Side-chain chemistry of a nanobody against an MmcQ/YjbR family protein

A surface that mixes greasy, aromatic and charged side chains poses a chemical problem: a binder must displace water from the nonpolar parts without leaving buried charges unpaired. The site studied here was such a mixture, formed by the strands and loops of a putative DNA-binding protein of the MmcQ/YjbR family from Lactobacillaceae.

Target sequence: MHRQELIDLVKLTTHSFEDYPFNTAHRQDKIIWTVMRRVTNQKIIALIFEKNDALMIDLKLTPDHGEIMRQRQGVYPGYHMNKTHWNNIIVNDTDLSKTELINMIKESDRLTS

Starting nanobody, 122 residues: QVQLQESGGGLVQAGDSLRLSCTTSGSIFKDSSMGWFRQAPGEEREFGASIDFEDITEYADSVKGRFTISRDNAKNTVYLQMNSLKAEDTAVYYCAAAALYGGRDIKKYDYWGQGTQVTVSS

Predicted starting complex, target first:
Amino acid sequence: MHRQELIDLVKLTTHSFEDYPFNTAHRQDKIIWTVMRRVTNQKIIALIFEKNDALMIDLKLTPDHGEIMRQRQGVYPGYHMNKTHWNNIIVNDTDLSKTELINMIKESDRLTS
Amino acid sequence: QVQLQESGGGLVQAGDSLRLSCTTSGSIFKDSSMGWFRQAPGEEREFGASIDFEDITEYADSVKGRFTISRDNAKNTVYLQMNSLKAEDTAVYYCAAAALYGGRDIKKYDYWGQGTQVTVSS
């Protein structure tokens, strides 16, 4: 799965748009972050980025659900997000099904509503 | 360009209160963690308090219960209410911003103000 396909999957699953609030800021890393925002209230549903040539997404889950999901291959505590609720998925190096990923995107949408 | 401007520092007596403000120019404030760090003469800059874009707060143990961080996204301003000030609180206080989450990790903070002096006399 390529970066644009992941962005499109989030848009198809939620009513969101991509935003780049940090691309013009003086940051020390060179990671380009795509912030997926809900159209109606502009809250952040997901963070999409590439690090070390790996495509990643950060999603919000309940703490208990996040603990369970972090036992799966390629699922870690959130990167550059609060680790209590946010989880990092290495999209092309996970044992998650596409359906599981979509359900996690939907949960992040509900929890950030 | 992002600029941070602190205000509210000064000379006070032990036991007094003081409120620091930090105004951010530019559009990144609502998506940022805001933090207050402090540096006493001859010391390293240390974490004081932070508030992330979801309003989750963290405090250093030395200030917990006495300092309160808050933010007003409409004014692009973060505040530090400092109560029960001690001589040990004497330092230059720096406002800082990090993309999304910064917490206690000074390395996450990319944008810094010039600092405001707080002096607490005994």

All structures and binding changes described here were computed predictions, not experimental observations. Each mutant was made from and compared with the baseline, meaning the best design up to that point. Replacements were always in the binder, whose binding loops are called CDR1, CDR2 and CDR3.

1. The first mutant combined D31K in CDR1 with Y111F in CDR3. D31 had rested on target F22 and formed a salt bridge with target R37, while Y111 only grazed target A25, H26 and R27. Following these replacements, predicted binding was greatly reduced. No reliable binding geometry emerged. A lysine facing an arginine plausibly turned attraction into repulsion, although Y111F was not tested separately.

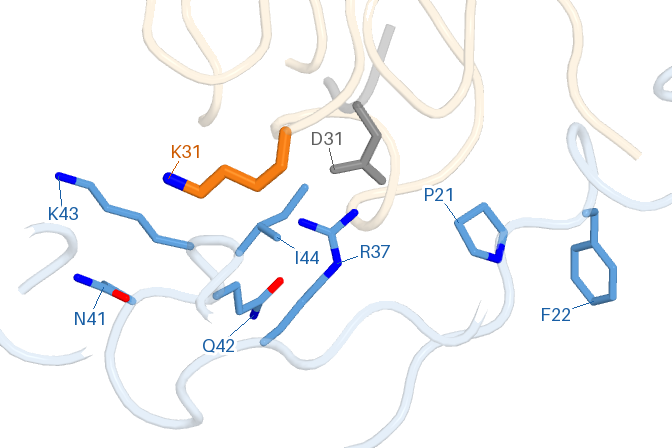
D31K near target F22 and R37, with the old side chain gray, the new one orange and target residues blue. Dashes in these pictures mark polar contacts in a single prediction; the text goes by what most predictions agree on, which may be fewer bonds.

2. I28F in CDR1 was paired with L100T in CDR3. I28 had brushed target P21 and F22, and L100 had lain against target F22, L47 and M81. Modelled binding under this pair was roughly preserved. F28 settled on target F22, while T100 gave up target L47 but hydrogen-bonded to the backbone of target H80. Gains and losses may have cancelled, and neither replacement was kept.

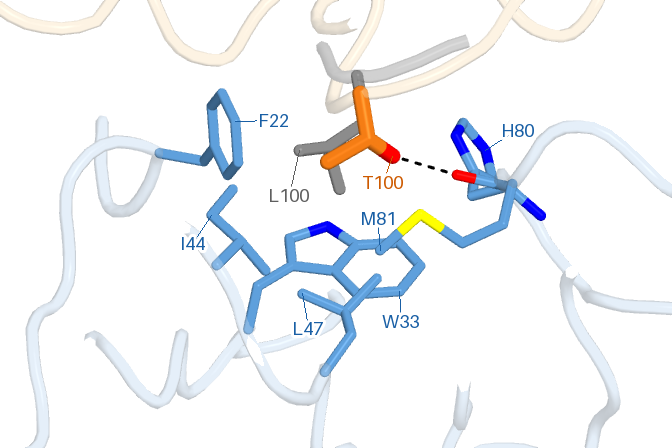
L100T among target F22, L47, H80 and M81.

3. D31Y altered the partner of target R37, and Y101A altered a CDR3 residue that touched target M81 and N82 and shared a backbone-to-backbone hydrogen bond with target H80. In this binder, the pair was predicted to reduce binding sharply. The complex could not be modelled with confidence. Losing the charge pair, the ring at 101 or both could have been responsible.

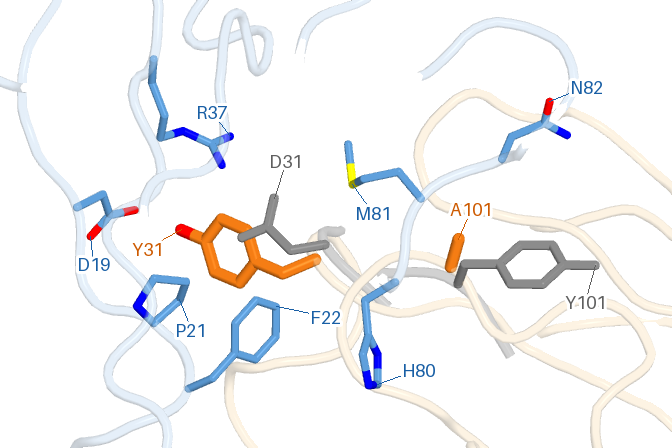
D31Y and Y101A with target F22, R37, H80, M81 and N82.

4. K107S and D110P both lay in CDR3, where K107 had no lasting target contact and D110 just reached target R27. The variant was predicted to engage the target about as strongly as the baseline, and was set aside. Neither new residue held a contact, and binder A99 and K108 lost theirs with target H80, which suggested that those interactions were dispensable.

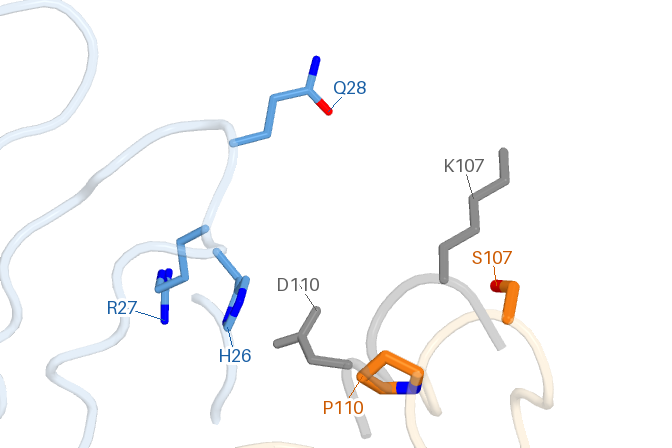
D110P and K107S, shown with target H26, R27 and Q28.

5. E54L replaced a CDR2 glutamate that formed a salt bridge with target K60 and both hydrogen-bonded to and leaned on target W86. The computed result was a regression from the baseline. L54 found no steady partner. Leucine offers neither a charge nor a side-chain hydrogen-bond acceptor, so it probably could not satisfy this polar spot.

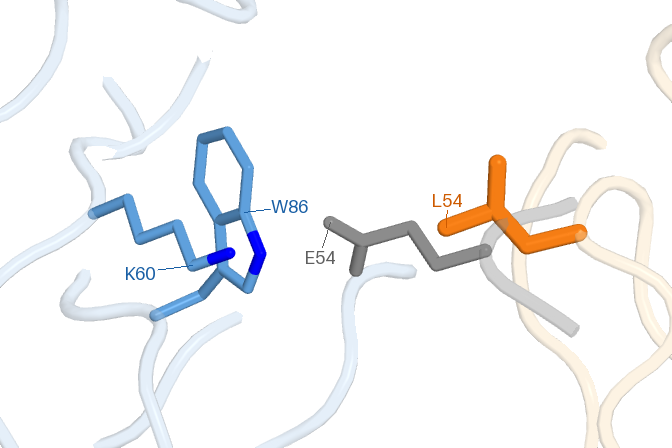
E54L beside target K60 and W86.

6. E54D shortened the acid facing target K60 and W86, and K107S again changed a residue without steady contacts. Following these replacements, predicted binding was reduced. D54 kept the salt bridge and hydrogen bond but no longer lay against target W86. Since K107S had been tolerated in mutant 4, glutamate's extra methylene seemed to matter.

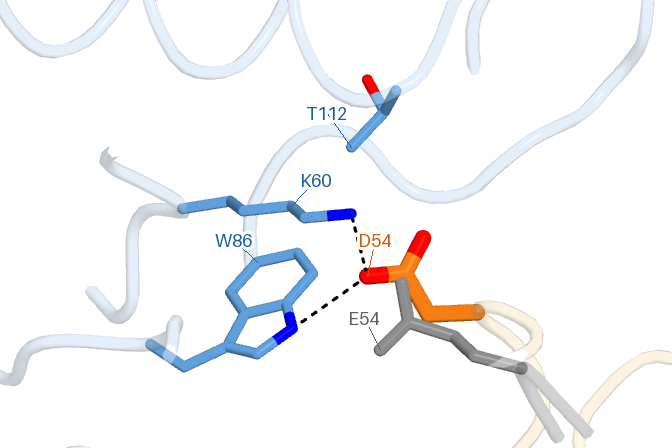
E54D with target K60, W86 and T112.

7. D31F, at the position contacting target F22 and R37, came with I56T, at a CDR2 residue that skimmed target N82. Computed binding under this pair was severely impaired, and the binder could not be placed reliably. Every mutant lacking D31 had now behaved this way, pointing to its salt bridge, though each carried a second replacement.

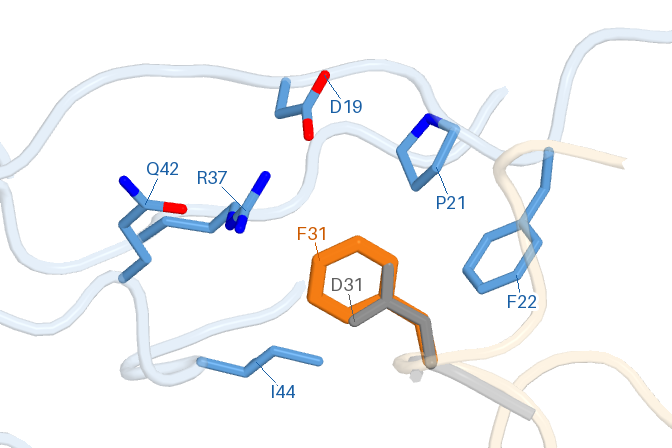
D31F near target D19, F22 and R37.

8. E54D returned opposite target K60 and W86, now with G102A at a CDR3 position lacking stable contacts. In this binder, the combination reduced predicted binding. D54 again retained its polar bonds without packing against target W86, and A102 found no partner. The repeated decline strengthened the inference that aspartate was too short.

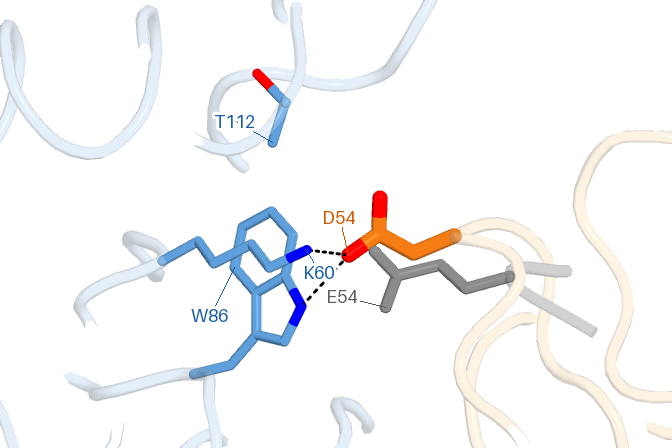
E54D facing target K60 and W86.

9. F53N exchanged a CDR2 ring that sat on target I44 and M81 for a small amide. This variant was predicted to engage the target less strongly than the baseline. N53 scarcely reached either residue, and a new hydrogen bond from binder D52 to target N82 apparently did not repay the lost hydrophobic contact.

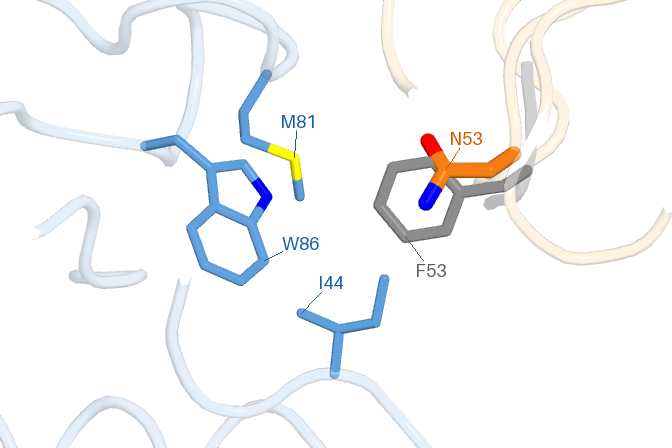
F53N beside target I44, M81 and W86.

10. E54S changed the partner of target K60 and W86, while Y111D changed the ring lightly touching target A25, H26 and R27. The prediction was a step back from the baseline. S54 hydrogen-bonded to target K60 and still touched W86, but the salt bridge was gone. D111 held no contact, and binder A99 let go of target F22 and H80. A neutral hydroxyl was probably a poor substitute for the charge, though either replacement could have contributed.

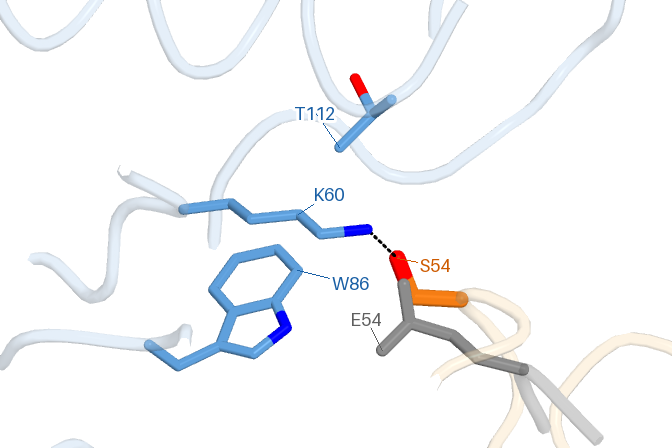
E54S with target K60, W86 and T112.

11. A99K lengthened a CDR3 residue that touched target F22 and hydrogen-bonded through its backbone to target H80. Following this replacement, predicted binding was enhanced, and the mutant became the baseline. K99 stayed against target F22 and formed a salt bridge with target D29. Reaching an acid unavailable to alanine likely outweighed the lost backbone bond.

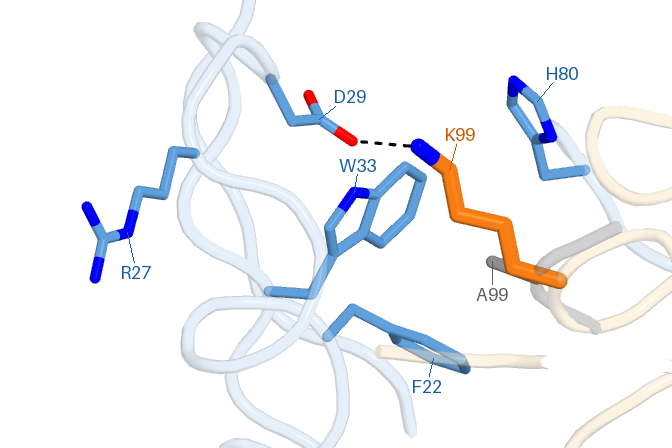
A99K among target F22, D29, W33 and H80.

12. I28W was combined with Y101S. In the new baseline, I28 barely met target P21 and A25, while Y101 contacted target H80, M81 and N82. Modelled binding under this pair was improved, and both were carried forward. W28 packed against target F22. S101 kept the backbone bond to target H80 and the contact with M81, so neither required a ring. The added aromatic surface at 28 was a plausible cause, but the replacements were not separated.

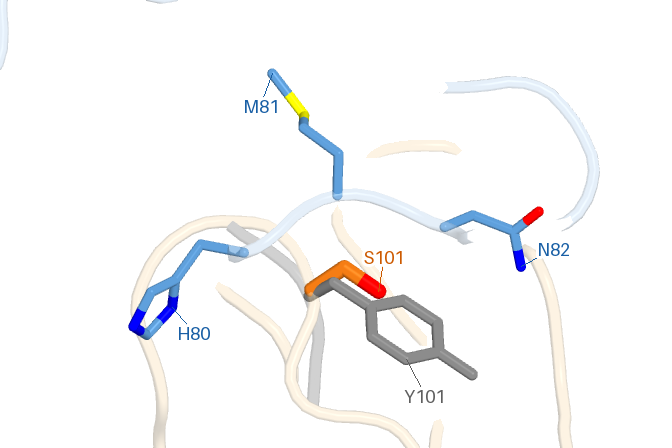
Y101S alongside target H80, M81 and N82.

13. F53V put a smaller hydrophobic group in place of the ring covering target I44 and M81. In this binder, it was predicted to reduce binding. V53 retained target M81 but lost I44. Together with F53N, this suggested that the position needed reach as well as nonpolar character.

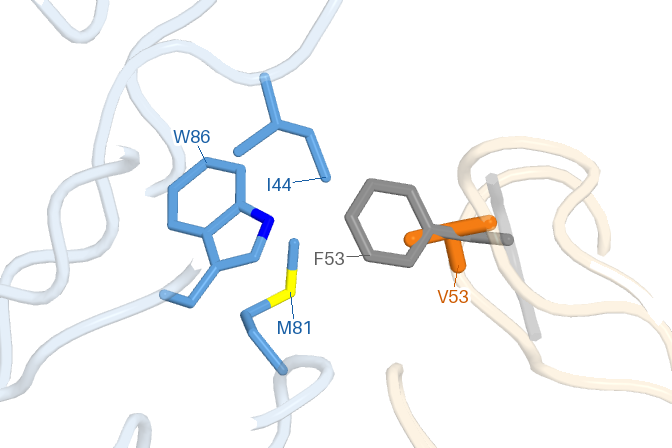
F53V near target I44, M81 and W86.

14. D55G removed a CDR2 side chain with no persistent target contact. The variant was expected to engage the target about as strongly as the baseline, and was not retained. G55 also stayed out of contact. Unlike neighbouring E54, this acid appeared to contribute little.

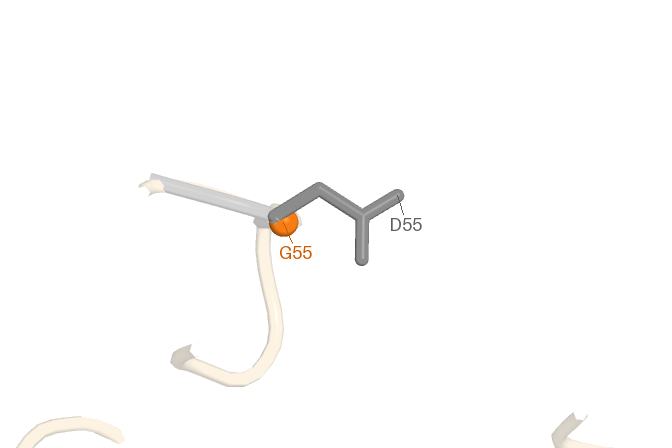
D55G, with no target residue near enough to be drawn.

15. S101D was paired with D110F. S101 had contacted target H80 and M81, and D110 in this baseline hydrogen-bonded to target H26. The computed result was a large regression. D101 preserved the contacts of serine, whereas F110 lost the hydrogen bond and only brushed target Q28. These modest changes did not explain so large a decline, although stripping water from a new charge at 101 may have been costly.

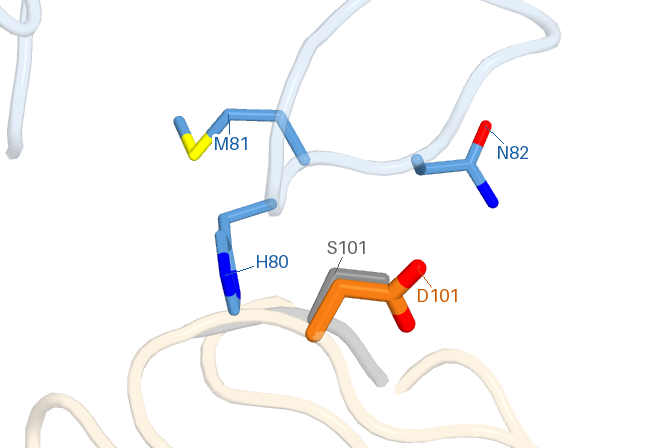
S101D beside target H80, M81 and N82.

16. E54F placed a ring opposite target K60 and W86, and S101Y restored tyrosine at the contact with target H80 and M81. Following these replacements, predicted binding fell steeply, and no dependable complex was obtained. Because earlier baselines had accommodated Y101, suspicion fell on exchanging the glutamate for a bulky, uncharged group.

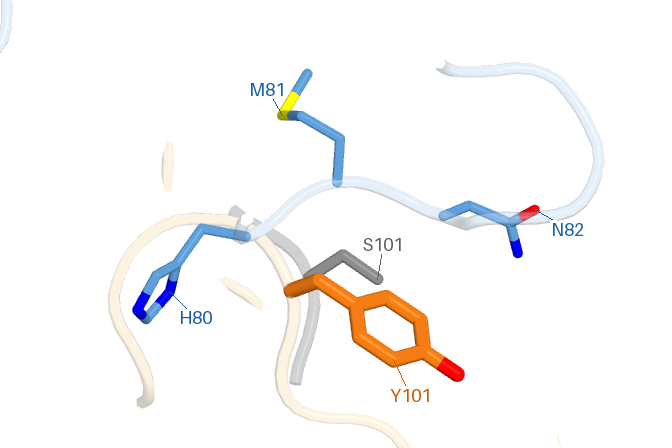
S101Y with target H80, M81 and N82.

17. S101Y, next to target H80 and M81, was now combined with D110P, at the residue bonded to target H26. Computed binding under this pair was essentially preserved, and the baseline stood. Y101 kept the backbone bond and added contact with target N82, while P110 had no steady partner. This tolerance further implicated E54F in mutant 16, and suggested that losing the H26 bond did not alone explain mutant 15.

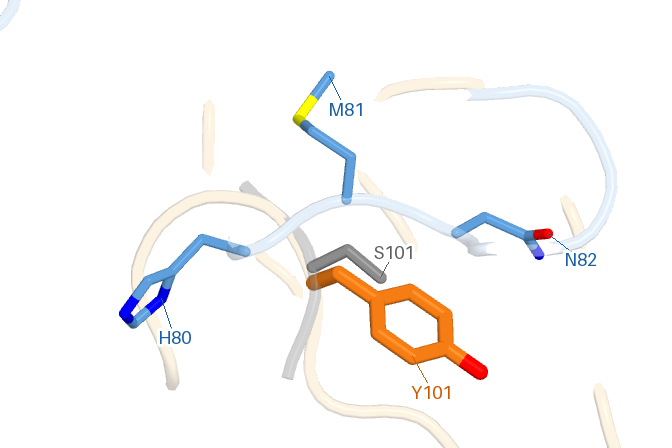
S101Y next to target H80, M81 and N82.

18. L100I moved the branch point of the side chain resting on target F22, L47 and M81. In this binder, it was predicted to reduce binding greatly. The nanobody shifted on the target, and both I100 and binder F53 lost target M81. Isoleucine's shape perhaps fitted poorly, but branching near the backbone could not be the whole reason, since similarly branched threonine had been tolerated in mutant 2.

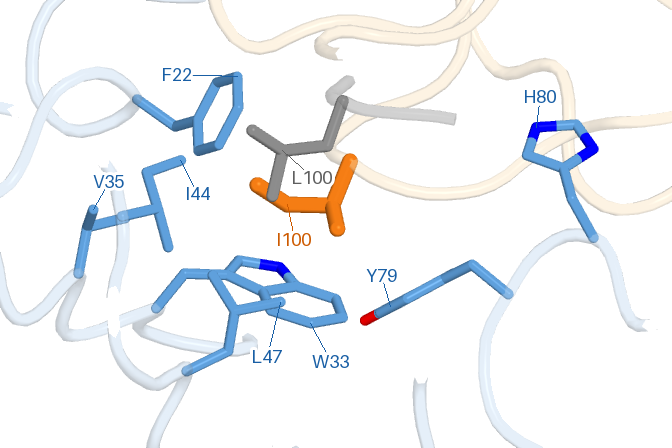
L100I among target F22, W33, L47 and H80.

19. L100F enlarged the same residue against target F22, L47 and M81, and I106P changed a CDR3 position without steady contacts. This variant was predicted to engage the target more strongly than the baseline, and both replacements were kept. F100 retained leucine's partners and also reached target W33, V35, I44 and H80, while P106 stayed out of contact. Better filling of a hydrophobic pocket was the likely reason, though proline might also have helped by stiffening the loop.

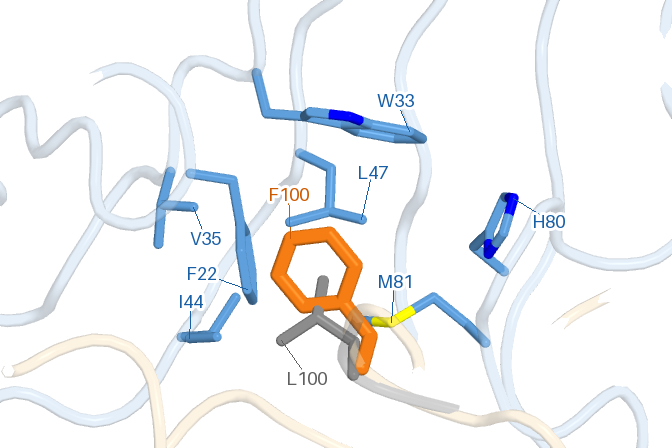
L100F among target F22, W33, V35, I44, L47, H80 and M81.

Mutant 19 was the best design overall. It carried I28W, A99K, L100F, Y101S and I106P, had a confidently modelled interface, and was predicted to bind far better than the starting nanobody.

Final sequence: QVQLQESGGGLVQAGDSLRLSCTTSGSWFKDSSMGWFRQAPGEEREFGASIDFEDITEYADSVKGRFTISRDNAKNTVYLQMNSLKAEDTAVYYCAAAKFSGGRDPKKYDYWGQGTQVTVSS

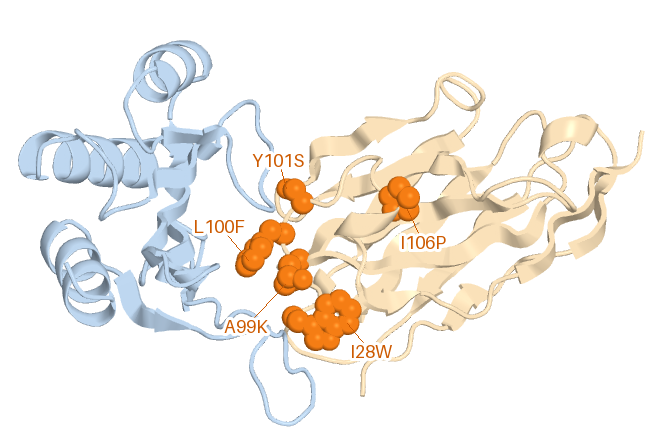
The whole final complex, with the target pale blue, the binder pale orange and side chains that differ from the start as orange spheres.

The predictions favored an aromatic core flanked by matched charges. In the core, phenylalanine at binder position 100 covered the hydrophobic patch around target F22, L47 and M81, and phenylalanine at 53 spanned target I44 and M81. Tryptophan at 28 added contact with target F22, although it, like F100, arrived with a second replacement. Around the core, the preferred residues were aspartate at 31 for target R37, glutamate at 54 for target K60 and W86, and lysine at 99 for target D29. Position 101 bonded to target H80 through its backbone and accepted serine or tyrosine, while 55 and 107 appeared to matter little.

The predictions argued against shortening or neutralizing binder E54, shrinking F53 and placing isoleucine at 100. On the less direct evidence of paired replacements, they also disfavored giving up D31 and combining an acid at 101 with phenylalanine at 110.